# Minibinder variants against glycerol-3-phosphate dehydrogenase

The target is NAD(P)H-dependent glycerol-3-phosphate dehydrogenase from Actinomycetes.

Target sequence: MPARRYRRRVQRLAGGACKNIIALACGMAVGIGLGENTAAAIITRGLAEIIRLGTALGANGATLAGLAGVGDLVATCTSPRSRNRSFGERLGRGETLQSAGKACHVVEGVTSCESVLALASSYDVEMPLTDAVHRVCHKGLSVDEAITLLLGRRTKPE

Starting binder: SLEDELEEIAKEKLEKVLKKYASKKQEKEVIEFYKKAAEKIKNGESKEDVVEEFLKKVFDLMIKTGAPTDEKLYQVVKLVIEFFKIFKKVFLN

Backbone model:
């Protein structure tokens, strides 16, 4: 495939689907009462997943993360007006998926998990943050369990 | 002017943050990116677009090329978040 086509696919992942998933995860952390360092860790893990996927697709991982509009990602993940962040926050406060879903449309972060995981699976790429969000939204994993799994993965392999 | 004062306040805050995350060479490059961003804002460019472009340049500079370690990525994400807060407080309100 041409390098330009790979860049466009990764840009869509970073600027859309992955952004929404990360924002939802940040909301969950806020909802259970965690602070800015946890939000930074969640954004970091999300970017690391995007970079791994982009590298498997044949793109420059650091350039792809930079092209993702990291400023827009940070703005979305810290905005109380983001629908994905607000939905995650309600789940983190203990609302059921059904109750939170009644309050708003199904958010893009919920529907994006499956397509992102399918793409990653086809390239044998693990996406732990995306998987955790998917399991909360679709498989009954609690927000507390999801955040515990993600925080335990903060140990850096370097 | 008020704009000039706000520009200098933001510069001072950015410099304090950079001491935690960047080499002296990187600090100089980031401050040059900032000066260009401030000029664009003075010239009437969208503040939100200018801030996004600035943060992208900072991210690209700090990561450079290749796949960063998780720790490096985390430090750069923290830097970008602190910078966004400074810009939001001073320019984007």

All structures are predicted, and every binding outcome is inferred from them rather than measured.

## K56D and D70Q

For the K56D/D70Q variant, we expect stronger binding than for the starting design. In binder helix 3, Lys56 rests against target Gly66, whereas Asp56 meets target Gly69 and hydrogen-bonds to the backbone of Val70 and Gly71. Binder position 70 only grazes the target with either side chain, so the aspartate is the likelier contributor. This variant becomes the incumbent.

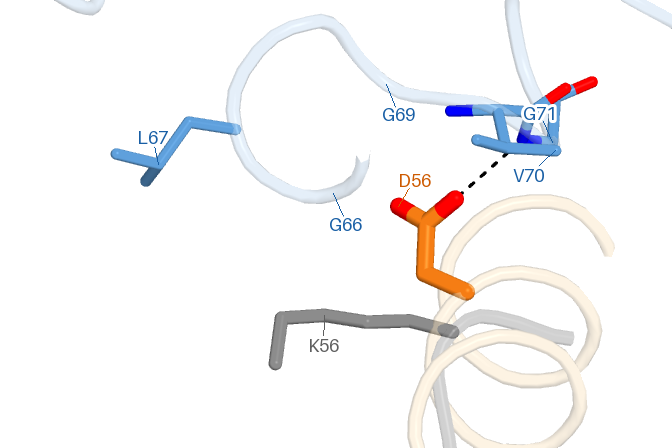
K56D beside target Gly66, Gly69, Val70 and Gly71, with the old side chain gray, the new one orange and target residues blue. In every panel, a dashed line is a polar contact in that particular model; the text follows the consensus of the predictions, so the two can differ.

## D56S

Predicted binding falls after D56S. Binder Ser56 keeps the hydrogen bond to target Gly71 but loses Val70 and Gly69. A short, neutral hydroxyl probably engages this backbone less fully than a carboxylate does. Asp56 stays.

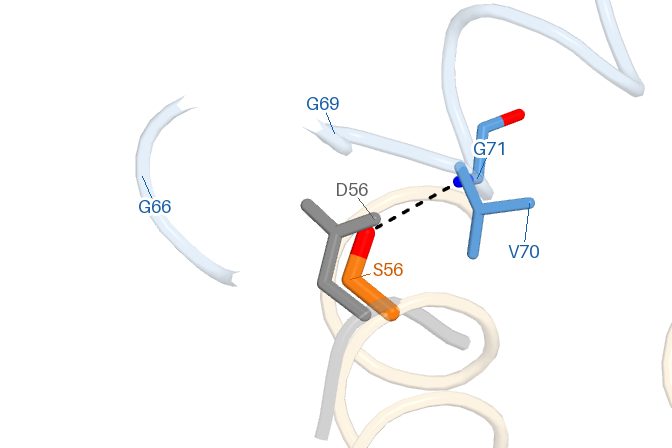
D56S near target Gly69, Val70 and Gly71.

## V80L and F84Y

V80L with F84Y probably brings a gain in predicted affinity. In binder helix 4, the larger Leu80 preserves valine's contact with target Val74. Binder Tyr84 keeps target Ala75 but trades Val74 for Thr78, a polar neighbor that may suit its hydroxyl-bearing ring. Binder Asp56 and Ile81 lose contact with target Gly69 and Val74, respectively. The replacements cannot be credited separately, and both enter the incumbent.

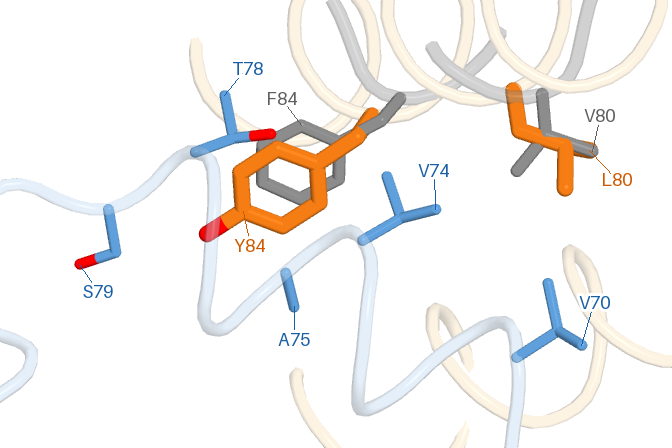
V80L and F84Y with target Val74, Ala75 and Thr78.

## V77E

The V77E variant is predicted to lose much of its affinity. Val77, in binder helix 4, sits against target Ala40, Ile43 and Thr44, and with glutamate no reliable complex emerges. The likely cause is the cost of burying a charge on this largely nonpolar surface. Val77 is retained.

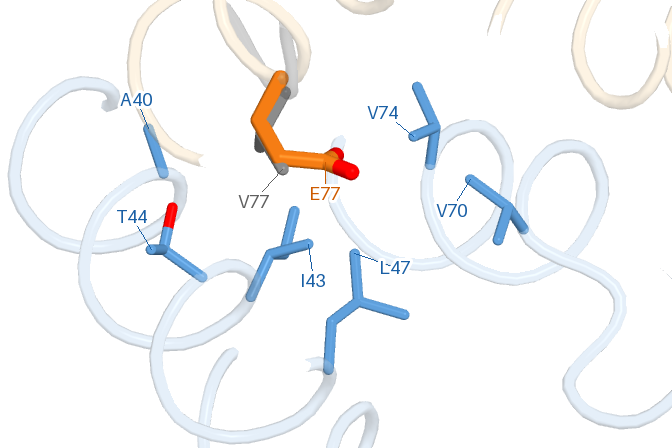
V77E among target Ala40, Ile43 and Thr44.

## K88E

K88E tightens the binder's modelled hold on the target. Lys88, late in binder helix 4, only brushes target Pro80, while Glu88 lies against it and forms a salt bridge with target Arg81. Nearby, binder Tyr84 gains target Ser79 and binder Lys85 gains target Thr78, although contacts with target Ala48 and Thr44 thin out. An acid plausibly suits this arginine-bearing loop better than a base. Glu88 joins the incumbent.

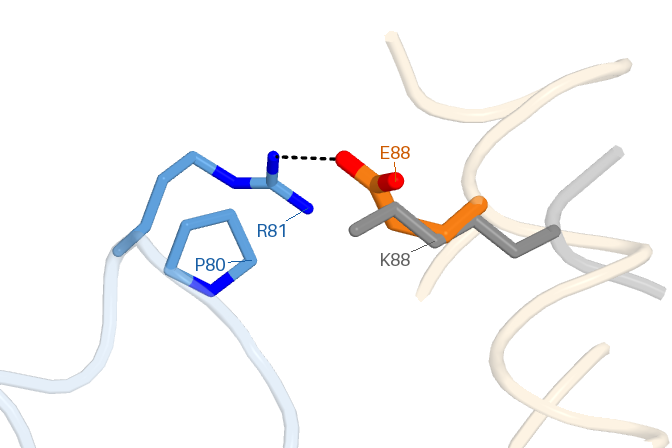
K88E beside target Pro80 and Arg81.

## Y84D and E88Q

With Y84D and E88Q, the binder is predicted to bind less readily. Binder Asp84 hydrogen-bonds to target Thr78 but gives up the ring's packing across Ala75, Thr78 and Ser79. Neutral Gln88 on the binder releases target Pro80 and Arg81. Either loss could account for the decline, and neither replacement is kept.

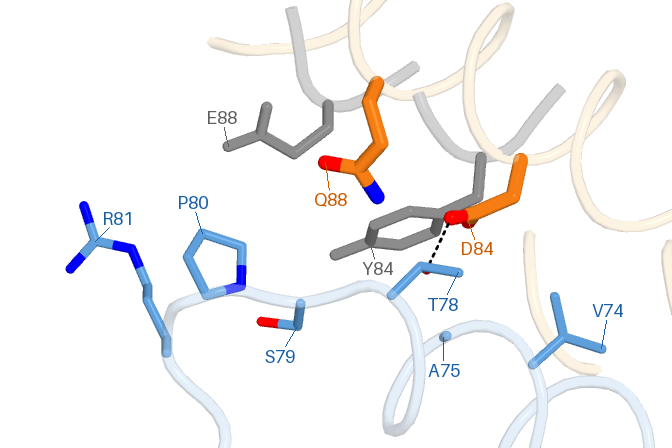
Y84D and E88Q with target Ala75, Thr78, Ser79, Pro80 and Arg81.

## A67E and Y74F

For the A67E/Y74F variant, we expect binding on par with the incumbent's. Binder loop position 67 makes no lasting target contact as alanine or glutamate. In binder helix 4, Phe74 covers target Ala40, Ala41 and Thr44 just as tyrosine does. The incumbent stands.

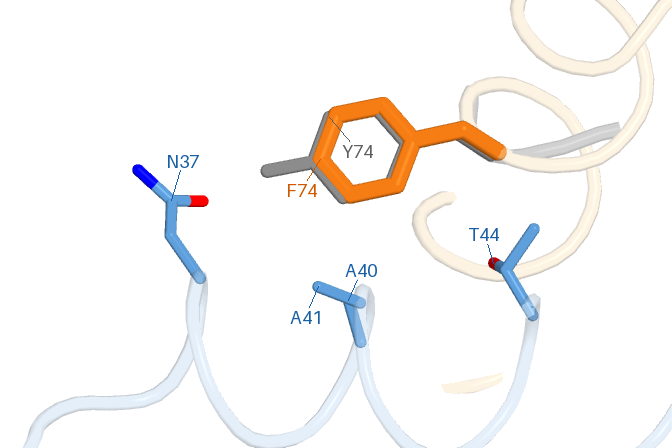
Y74F against target Ala40, Ala41 and Thr44.

## E52P and K85S

Predicted binding appears unchanged after E52P and K85S. In binder helix 3, Pro52 keeps target Gly71 and removes an acid from beside target Asp72. Ser85, in binder helix 4, gives up lysine's salt bridge to target Glu36 and scarcely reaches Glu36 or Thr78. Relieved repulsion may offset the lost attraction, or both may matter little. Neither replacement is adopted.

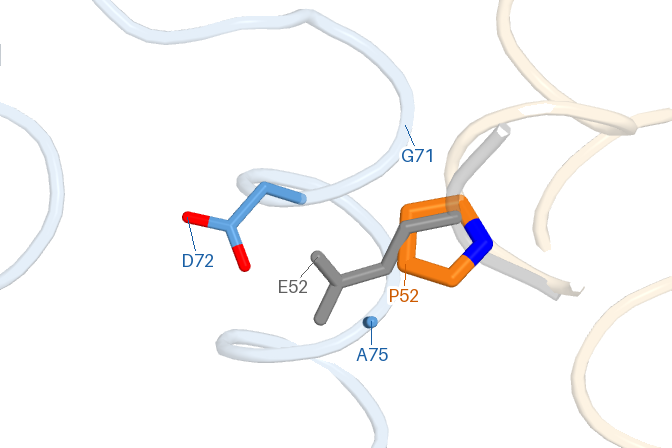
E52P near target Gly71 and Asp72.

## L80R

L80R probably causes a large loss in predicted affinity. Binder Leu80 packs against target Val74, whereas the arginine variant has no dependable bound arrangement. A long, charged side chain seems poorly suited to this hydrophobic contact. Leu80 stays.

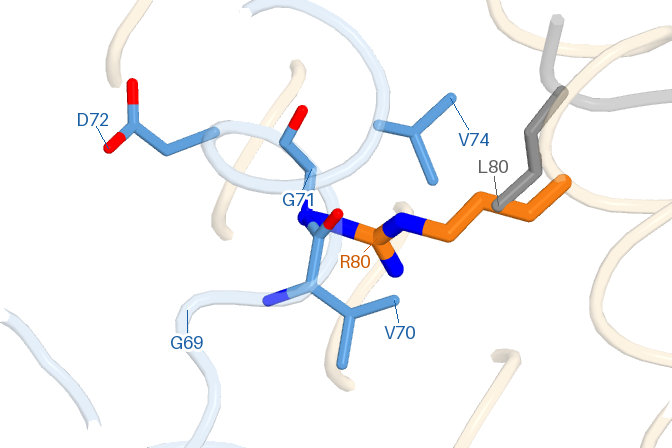
L80R near target Val70, Gly71 and Val74.

## L80K

The L80K variant is also predicted to lose affinity sharply. Lysine is slimmer than arginine, yet it too yields no trustworthy complex in place of the leucine contact with target Val74. The shared positive charge is a plausible cause, and the binder keeps Leu80.

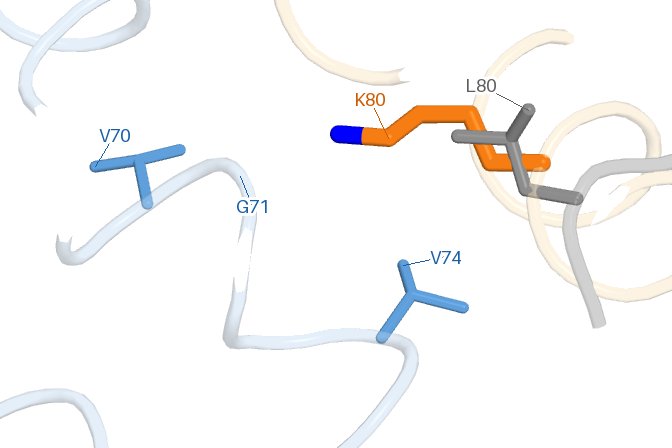
L80K near target Val70, Gly71 and Val74.

## D56K and Y84R

D56K with Y84R greatly loosens the modelled hold. Binder Lys56 returns to target Gly66, abandoning the backbone hydrogen bonds to Val70 and Gly71. Binder Arg84 lies on target Val74 and Ala75 instead of reaching Thr78 and Ser79, and binder Ile81 and Lys85 also lose packing. Both helices are disturbed, so the loss cannot be assigned to one replacement. The incumbent is retained.

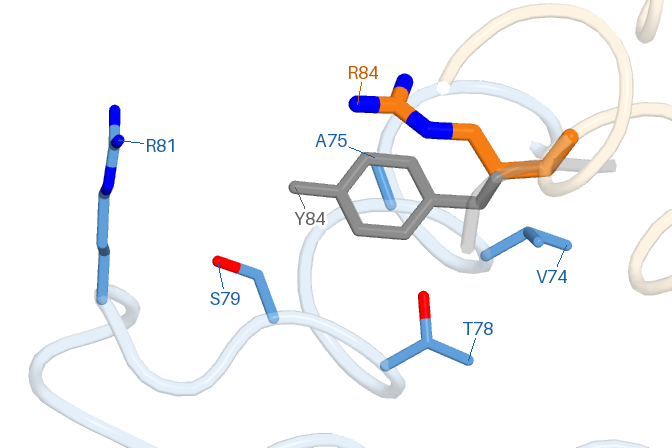
Y84R with target Val74, Ala75, Thr78 and Ser79.

## Y74F

With Y74F alone, the binder is predicted to bind as before. Its ring again covers target Ala40, Ala41 and Thr44, and binder Lys78 gains contact with target Ala40. The hydroxyl therefore appears dispensable, but removing it offers no advantage, and Tyr74 stays.

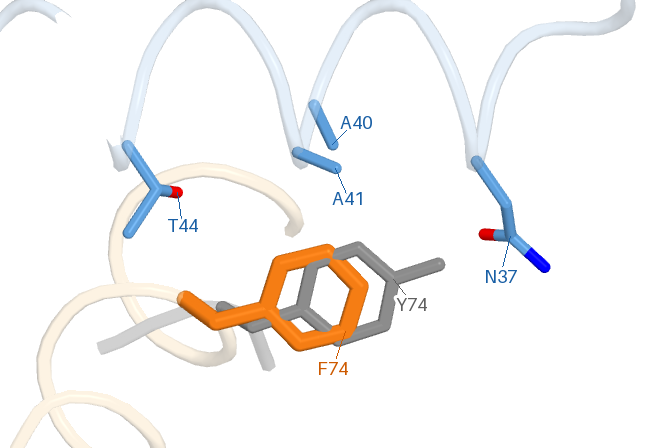
Y74F beside target Ala40, Ala41 and Thr44.

## E88Y and L92D

For the E88Y/L92D variant, we expect much weaker binding than the incumbent's. Binder Tyr88 loses glutamate's contacts with target Pro80 and Arg81. Near the end of binder helix 4, Asp92 forms a salt bridge with that arginine, which leucine only skims. Relocating the bridge does not compensate, though the contacts do not explain the size of the drop. Both replacements are discarded.

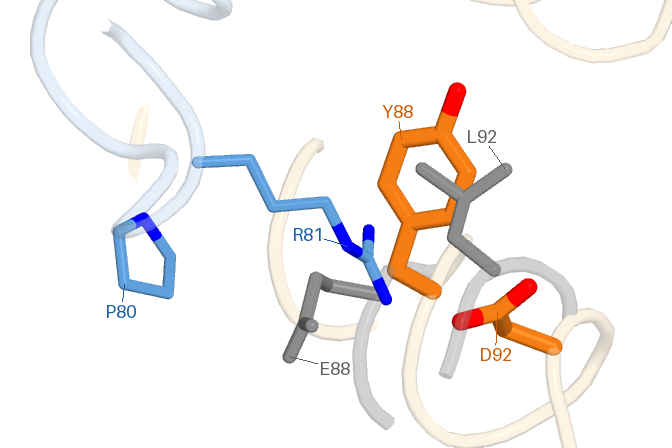
E88Y and L92D near target Pro80 and Arg81.

## L73M and N93L

Predicted binding appears to hold steady after L73M and N93L. In binder helix 4, Met73 preserves leucine's nonpolar packing on target Thr44 and Leu47. At the binder's terminus, Asn93 hardly reaches target Arg81, while Leu93 makes a backbone hydrogen bond with it. Binder Glu88 loses its salt bridge, suggesting that this bridge is replaceable in some settings. The incumbent stands.

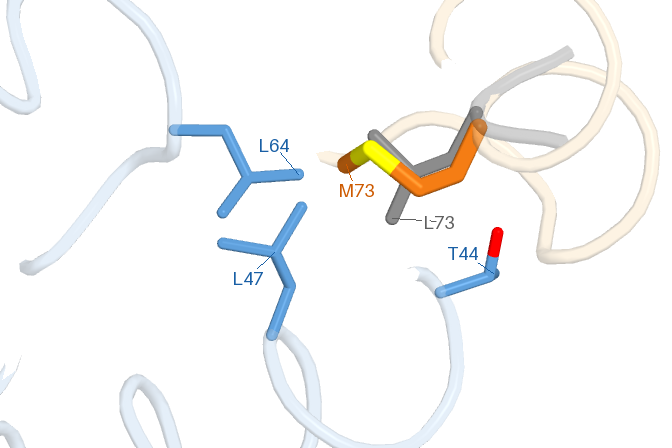
L73M against target Thr44 and Leu47.

## D60Q

D60Q probably makes no real difference to predicted affinity. Position 60, in binder helix 3, has no persistent target contact with either side chain, which may explain why its charge matters little. Asp60 stays.

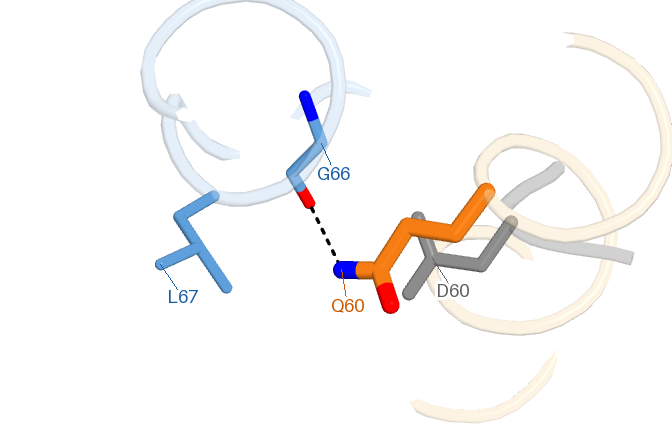
D60Q near target Gly66 and Leu67.

## E52R and V77K

The E52R/V77K variant is predicted to lose a great deal of affinity. Binder Glu52 lies beside target Asp72 and binder Val77 against target Ala40 and Ile43, but the variant gives no reliable complex. Arginine could in principle pair with Asp72, while lysine puts a charge on a nonpolar patch. The V77E result points toward position 77, without clearing Arg52. Neither is kept.

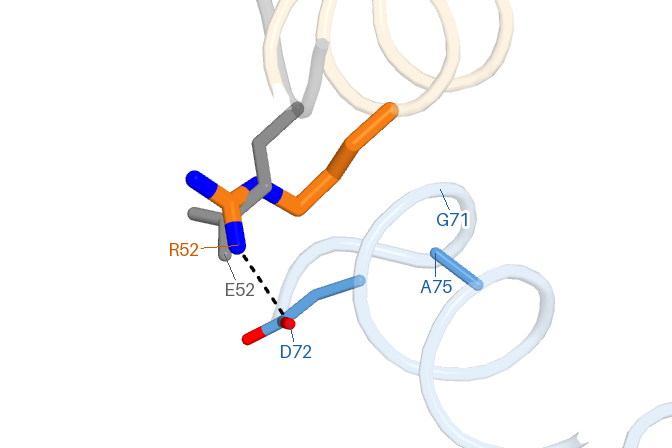
E52R near target Gly71 and Asp72.

## D56N and K78I

D56N with K78I loosens the modelled hold. Binder Asn56 retains the backbone hydrogen bonds to target Val70 and Gly71. In binder helix 4, Ile78 settles on target Ala40, which lysine only grazes, and Leu80 gains target Val70. These contacts do not explain the decline. Losing aspartate's charge may matter, as with D56S, but this pair does not isolate it. The incumbent remains.

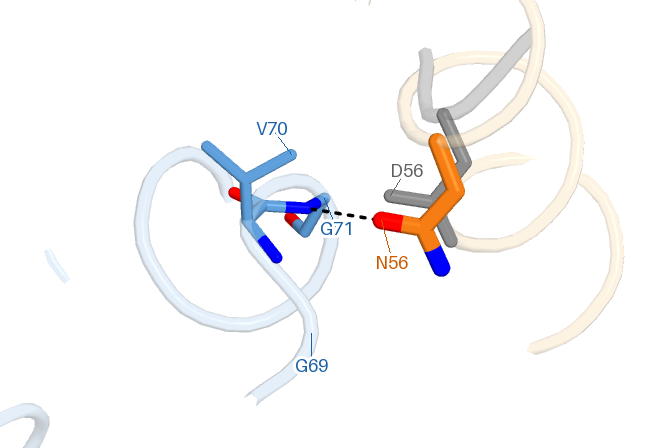
D56N beside target Gly69, Val70 and Gly71.

## The resulting design

The best design carries K56D, D70Q, V80L, F84Y and K88E. It has a confidently modelled interface and is predicted to bind far better than the starting design.

Final binder: SLEDELEEIAKEKLEKVLKKYASKKQEKEVIEFYKKAAEKIKNGESKEDVVEEFLDKVFDLMIKTGAPTQEKLYQVVKLLIEFYKIFEKVFLN

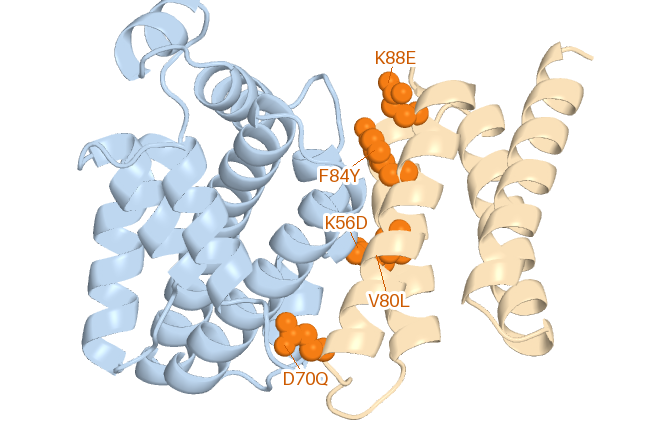
The final complex, with the target pale blue, the binder pale orange and side chains that differ from the start as orange spheres.

## What the predictions favor

The predictions favor a nonpolar center on binder helix 4, with Val77 against target Ala40 and Ile43 and Leu80 against target Val74. Binder Leu55, Phe59 and Ile81 add packing, though they are untested. Binder position 73 accepts leucine or methionine, and position 74 accepts tyrosine or phenylalanine.

Around this center, the favored binder residues are Asp56 for the target backbone at Val70 and Gly71, Tyr84 across target Ala75, Thr78 and Ser79, and Glu88 beside target Pro80 and Arg81. Binder positions 60 and 67 appear tolerant.

Above all, the predictions argue against charged side chains at binder positions 77 and 80. They also disfavor serine at 56 and, on evidence from paired replacements only, lysine or asparagine at 56, a charged residue at 84, and glutamine or tyrosine at 88.